User: A phenylalanine on a strand, just past a short loop, stands out on my target, a DUF2808 domain-containing protein from Cyanobacteriota.

Target: MAIAPAPAQAPTAGWKEVRGRGVSVQLPASFEGGDLEGEMPEVLQRLRLLGQDFEPTVRAIETNRSSFLLYAFDRRRGNTGALTNLNVGAAKVPSNLPLATVVDLNIKELPKPFRVVSRQMQGDNQTTILKLESTIEAFRLSQLQYFIRRGNTVYVLTYTTERSEFVAREPVFRQSAATFRSE

Starting 65-residue minibinder: MKKKEKLKKKLEKQFEEAEKKIKKYRKKNKNGGDGSDYDDLLLFLEIQRLNFYFQQYLFFLLEYF

Predicted structure:
Amino acid sequence: MAIAPAPAQAPTAGWKEVRGRGVSVQLPASFEGGDLEGEMPEVLQRLRLLGQDFEPTVRAIETNRSSFLLYAFDRRRGNTGALTNLNVGAAKVPSNLPLATVVDLNIKELPKPFRVVSRQMQGDNQTTILKLESTIEAFRLSQLQYFIRRGNTVYVLTYTTERSEFVAREPVFRQSAATFRSE
Amino acid sequence: MKKKEKLKKKLEKQFEEAEKKIKKYRKKNKNGGDGSDYDDLLLFLEIQRLNFYFQQYLFFLLEYF
């Protein structure tokens, strides 16, 4: 029984609301982020303060800002130095296409290094949760993806961290995803 | 040339290829105009592919540079 909690109106202690374009999610207070279309300079400035090595990352975000409704990253880098982050995207889907089929198509098109670790459906097929893993040489990352259907729109929340950090972070990611709101 | 630098270029090329596909699909979809719903799905899938390559590129940069 994975029932979405009541709409989150006040953040959990030690958490904050992060607002994107037409969406919001709660995250621990150490995360920073927002709407890349409206708050781009402030978000990118905070990424640059993490160090010069993030300039290519800032450029990639700038180039693709219209593809994401929300981007957030944890300022506290974990024991691995990884930059744990969340992005939110959305797309219209044909009205008669089941969410399961959208997810099937997404899985079929995954890049080769990625594999699905688990797939879980919730809420009358309105939410699907994927755990993904990828390894290229020494780089090991894990993702928790929520595919959330709202009418003819599918929102995809993608939480990414280093694989060794995933067990500890997964409960936080799931709690965060349960606070997701679309407008 | 070093193996790490070759991998960096490979990841950059994959990321750039995904960006080109997204631009192509956006032009086809008239930048958010309502073409067919199926064209919107195709754009969505390419954006998801970009997201996967973006994360690989980000983690590569954190480990190497």

Reply: That is target F139. Every structure and outcome here is a computed prediction, unconfirmed by experiment. Each variant is built on the current lead and compared with it.

User: The starting binder has no reliable placement, so Y38 in helix 2 has no known contacts. What happens to binding with Y38→F?

Reply: Predicted binding stays put. Removing the hydroxyl leaves the placement uncertain, and the start remains the current lead.

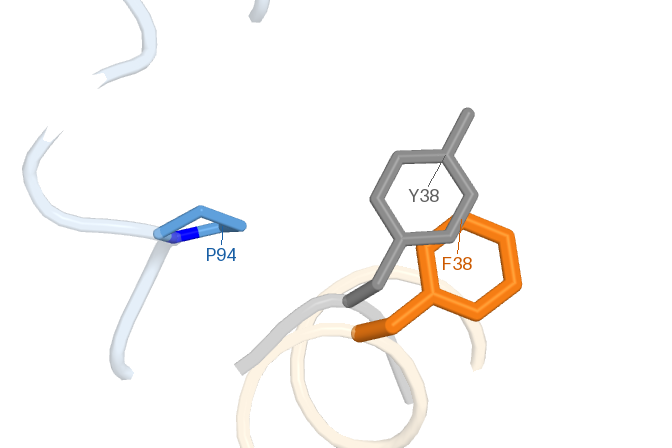
Y38→F with target P94, the old side chain in gray, the new in orange and the target in blue. The close-ups each come from a single predicted structure, whose polar contacts are dashed; the discussion ignores those that don't recur across predictions.

User: Binder L50, in helix 2, also has no defined partners. How does L50→E change predicted affinity?

Reply: It rises sharply. The binder now settles into place, with E50 grazing target N64 and S67. A polar side chain probably suits these polar neighbours better than leucine, though such light contact hardly explains the size of the gain. This becomes the current lead.

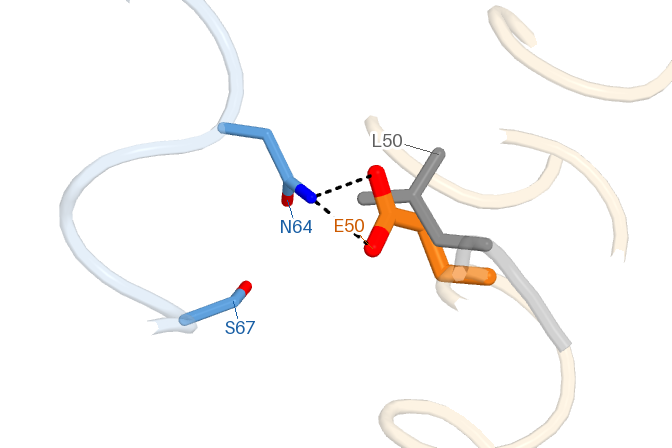
L50→E with target N64 and S67.

User: Is E50→H, at that light contact with target N64 and S67, favourable or unfavourable?

Reply: Neither; it looks neutral in the prediction. Histidine packs against N64 and hydrogen-bonds to it, while binder R26 loses its bond to the target S66 backbone and binder N51 leaves target F68. Polarity may matter more here than charge. E50 stays.

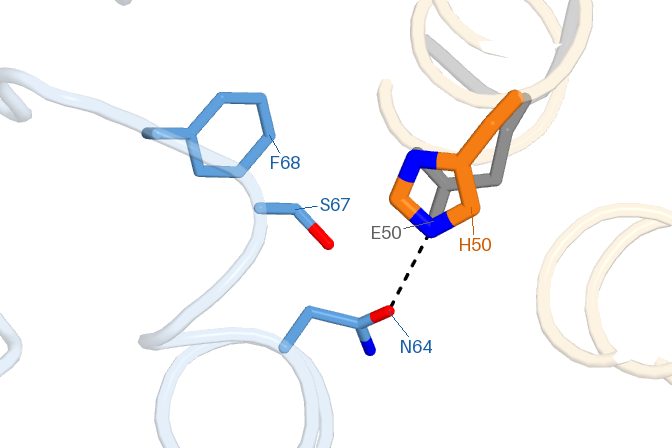
E50→H with target N64, S67 and F68.

User: Binder E19 in helix 1 brushes target T63 and N64. In helix 2, D40 touches target K92, L61 touches P56, and F59 lies against A82, L141 and T160 through E162. What does E19→R + D40→N + F59→Y + L61→F do?

Reply: Predicted binding drops steeply. R19 meets target T63, N40 keeps K92, F61 adds D53, and Y59 adds hydrogen bonds to the backbone of L83 and T160 through E162. Binder N51 loses target F68. These contacts don't explain the drop, and the set is discarded.

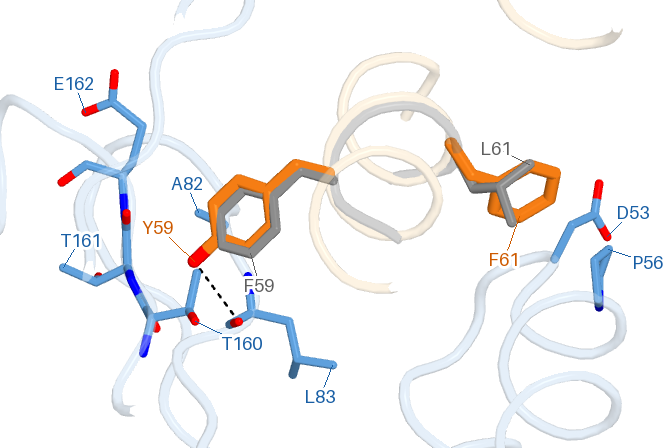
F59→Y + L61→F with target D53, P56, L83 and T160 through E162.

User: In helix 1, binder F15 rests on target N64 and I22 skims S67. In helix 2, Q48 contacts target N106 and V156, and Q56 contacts F114 and I136. Describe the effect of F15→V + I22→M + Q48→V + Q56→H.

Reply: Predicted affinity falls a long way, and the binder no longer has a dependable placement. The shorter valines may give up useful packing, but no substitution can be singled out. None is kept.

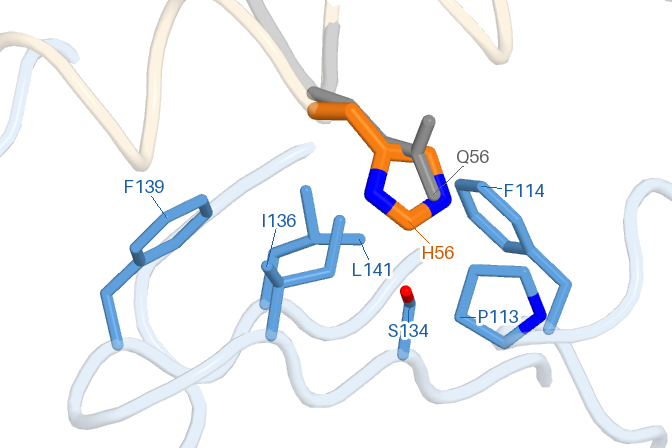
Q56→H, laid onto the earlier design's pose, with target F114, S134 and I136.

User: Binder L11 in helix 1 grazes target I136, D37 in helix 2 touches P94, E63 touches F139, and F59 covers the patch around L141. Is L11→P + D37→L + F59→S + E63→M favourable?

Reply: It is predicted to be strongly unfavourable. L37 and M63 keep the same partners, but S59 retains only target L141, P11 makes no lasting contact, and binder L7 leaves target I136. Proline may disrupt helix 1, and serine may leave a gap. The current lead stands.

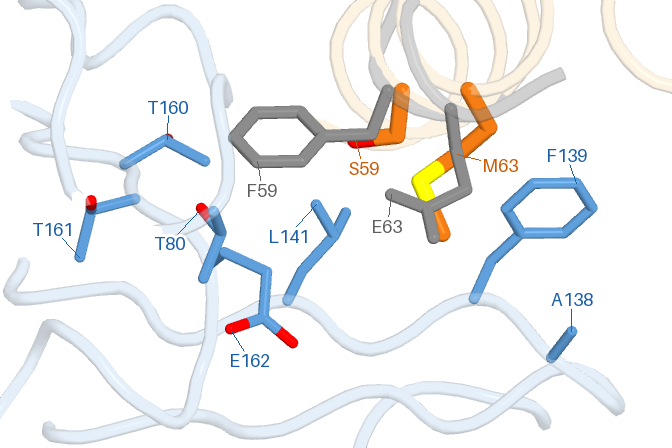
F59→S + E63→M with target F139, L141 and T160 through E162.

User: Binder F52, midway along helix 2, nestles among target L110, P111, F114, L132, Q143 and Q145. What happens with F52→Y?

Reply: Predicted binding increases. The ring keeps those neighbours except Q143, and tyrosine hydrogen-bonds to target N106 and Q145. The pocket appears to suit a ring tipped with a hydroxyl that can reach these amides. Y52 is carried forward.

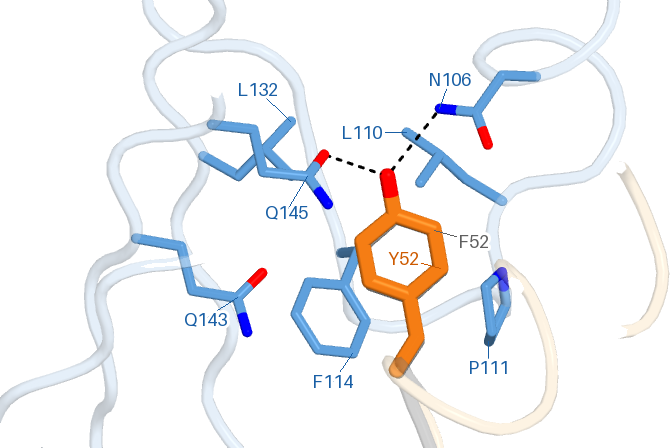
F52→Y with target N106, L110, P111, F114, L132 and Q145.

User: Binder F15 leans on target N64. How does predicted affinity respond to F15→Y?

Reply: It holds steady. Tyrosine keeps N64 and hydrogen-bonds to the target A60 backbone, perhaps merely replacing a bond to water. F15 stays.

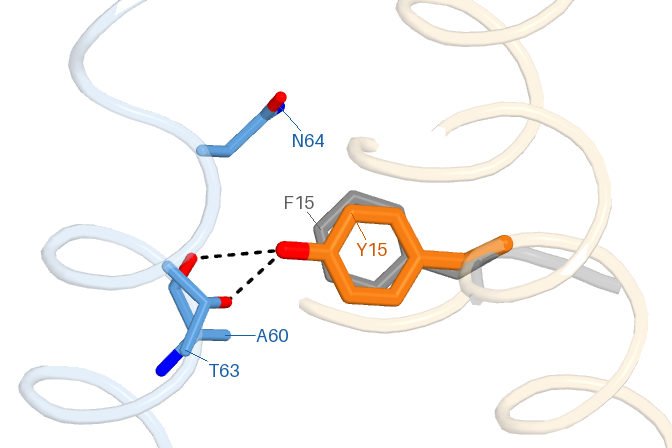
F15→Y with target A60, T63 and N64.

User: Binder Y64, at the end of helix 2, touches target F139. Does Y64→W help or hurt?

Reply: Neither, by prediction. Tryptophan also rests on F139 and finds no new partner, so its extra bulk seems to go unused. Y64 stays.

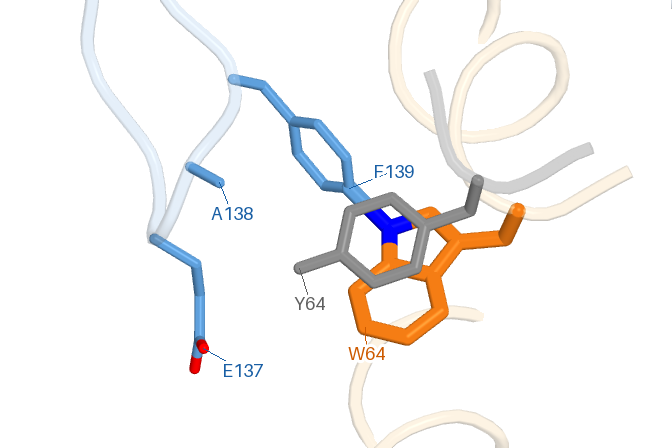
Y64→W with target E137, A138 and F139.

User: Binder L45 sits against the target helix bearing L105 and N106. What does L45→I do to binding?

Reply: Modelled binding is about the same. Isoleucine keeps both and reaches target E109. Either hydrophobic shape seems to fit, and L45 is retained.

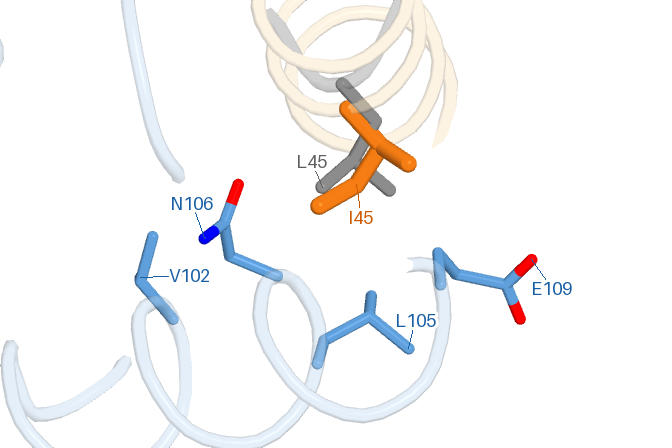
L45→I with target L105, N106 and E109.

User: One helical turn earlier, binder L41 contacts target P94, L97 and L105. Describe the change with L41→N.

Reply: Predicted affinity falls heavily. Asparagine holds only P94, and binder L45 loses target N106. A short polar amide probably cannot replace leucine in this greasy patch, so L41 stays.

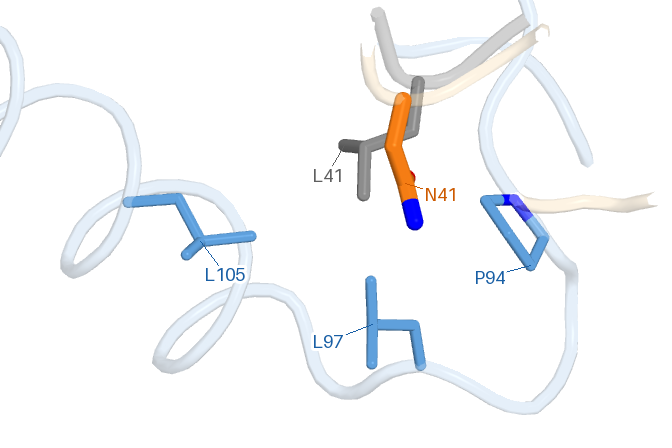
L41→N with target P94, L97 and L105.

User: Binder L11 skims target I136, F15 touches N64, R49 brushes E109, and L62 lies on the target's F54 and L83. Is L11→A + F15→E + R49→Q + L62→V favourable or unfavourable?

Reply: The prediction is unfavourable. A11 has no consistent contact, though E15 hydrogen-bonds to target N64, Q49 bonds to the E109 backbone, and V62 adds A82. Binder Q56 also bonds to target S134. Lost hydrophobic bulk might outweigh those bonds, but the cause is unresolved. The set is dropped.

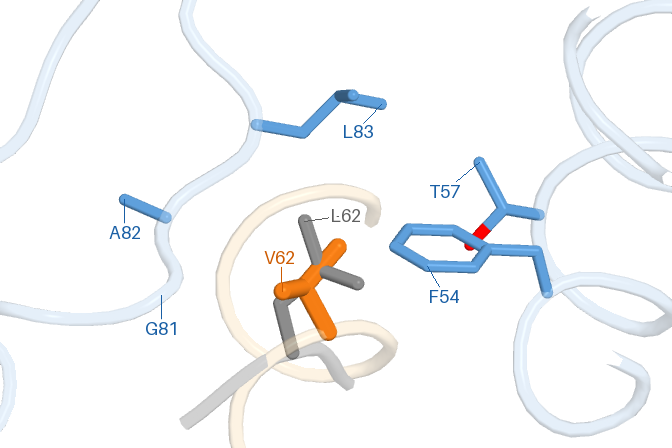
L62→V with target F54, A82 and L83.

User: Late in helix 2, binder L58 touches target T57, F59 covers A82, L141 and T160 through E162, F60 touches F139, and L62 meets the target's F54 and L83. What happens with L58→I + F59→Q + F60→Y + L62→A?

Reply: Binding is predicted to increase. I58 and Y60 keep the same partners. Q59 packs against target L83 and L141 and hydrogen-bonds to the L83 backbone, while the backbone of A62 bonds to target R77. Binder Q55 gains a bond to target T160, and binder F54 reaches target Y71. Less bulk may let the helix seat better, but the credit belongs to the set, which is carried forward whole.

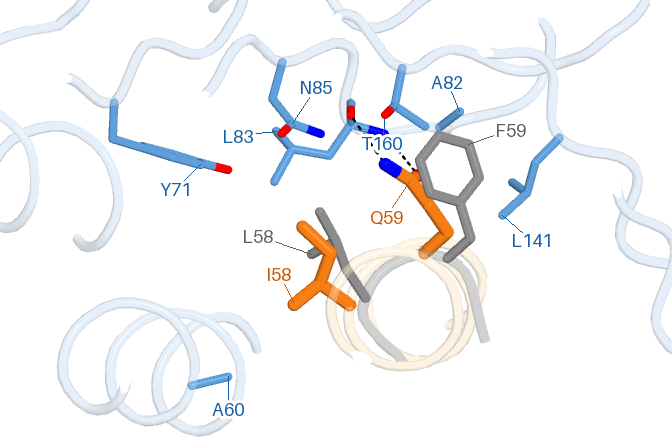
F59→Q + L58→I with target Y71, L83, L141 and T160.

User: Binder E63 rests on target F139. What is the change in predicted affinity from E63→I?

Reply: It rises. Isoleucine packs against target A82, F139 and E162, and binder A62 now touches A82. Binder Q56 trades target I136 for a hydrogen bond to S134. Nonpolar packing and removal of a negative charge near E162 plausibly both help; the other substitutions accompanying methionine earlier could have masked a similar benefit. I63 joins the current lead.

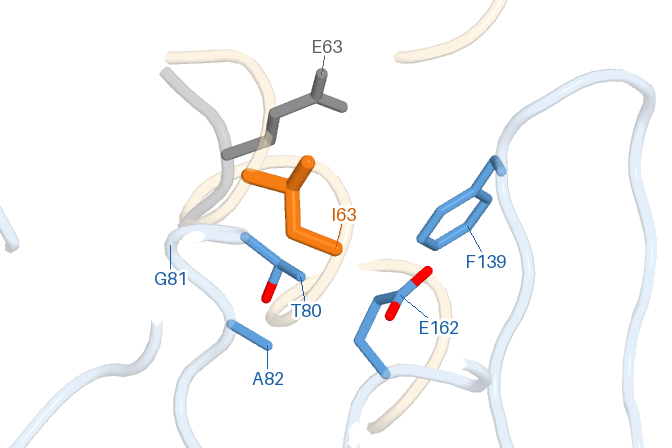
E63→I with target A82, F139 and E162.

User: Binder L61 touches target P56. Is L61→I favourable or unfavourable?

Reply: It is computed to be neutral. Isoleucine keeps P56, and binder A62 picks up the target's F54. The proline seems to accept either side chain, so L61 stays.

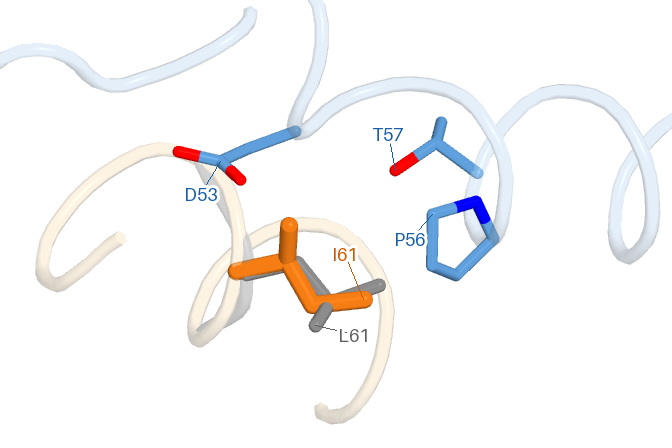
L61→I with target D53, P56 and T57.

User: Which design is best overall?

Reply: The one carrying L50→E + F52→Y + L58→I + F59→Q + F60→Y + L62→A + E63→I. Its interface is confidently modelled, and its predicted binding far exceeds that of the start.

Final sequence: MKKKEKLKKKLEKQFEEAEKKIKKYRKKNKNGGDGSDYDDLLLFLEIQRENYYFQQYIQYLAIYF

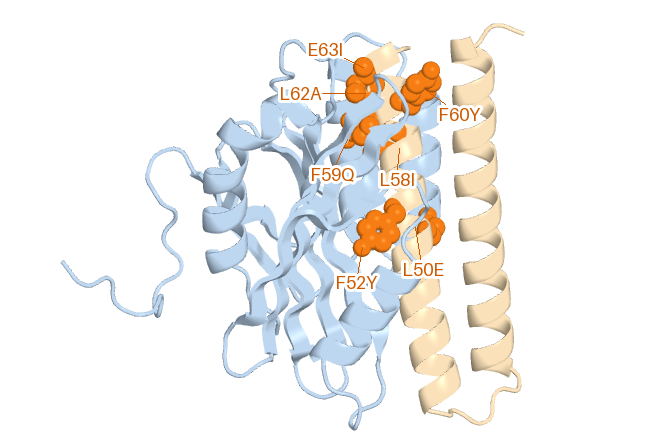
The whole final complex, with the target pale blue, the binder pale orange and the side chains that differ from the start as orange spheres.

User: What does this target want from a binder?

Reply: The predictions favour a long helix that matches alternating greasy and polar patches. Binder L41 supplies hydrophobic bulk against target P94, L97 and L105, and position 45 accepts leucine or isoleucine. Binder F44, never varied, lies among target V93, V102, F147 and V154.

In the middle, they favour a polar residue at binder position 50, beside target N64, and tyrosine at 52, packing against F114 while bonding to N106 and Q145. Binder N51 and Q55, also never varied, hydrogen-bond to the target's strands.

At the far end, they favour isoleucine at 63, joining binder Y60 and Y64 around target F139. Binder I58, Q59, Y60 and A62 are supported only as a group.

Avoid asparagine at 41, leucine at 50 and glutamate at 63, and treat proline inside a helix with caution. An added hydrogen bond or a larger ring alone, as at 15 and 64, need not improve predicted binding.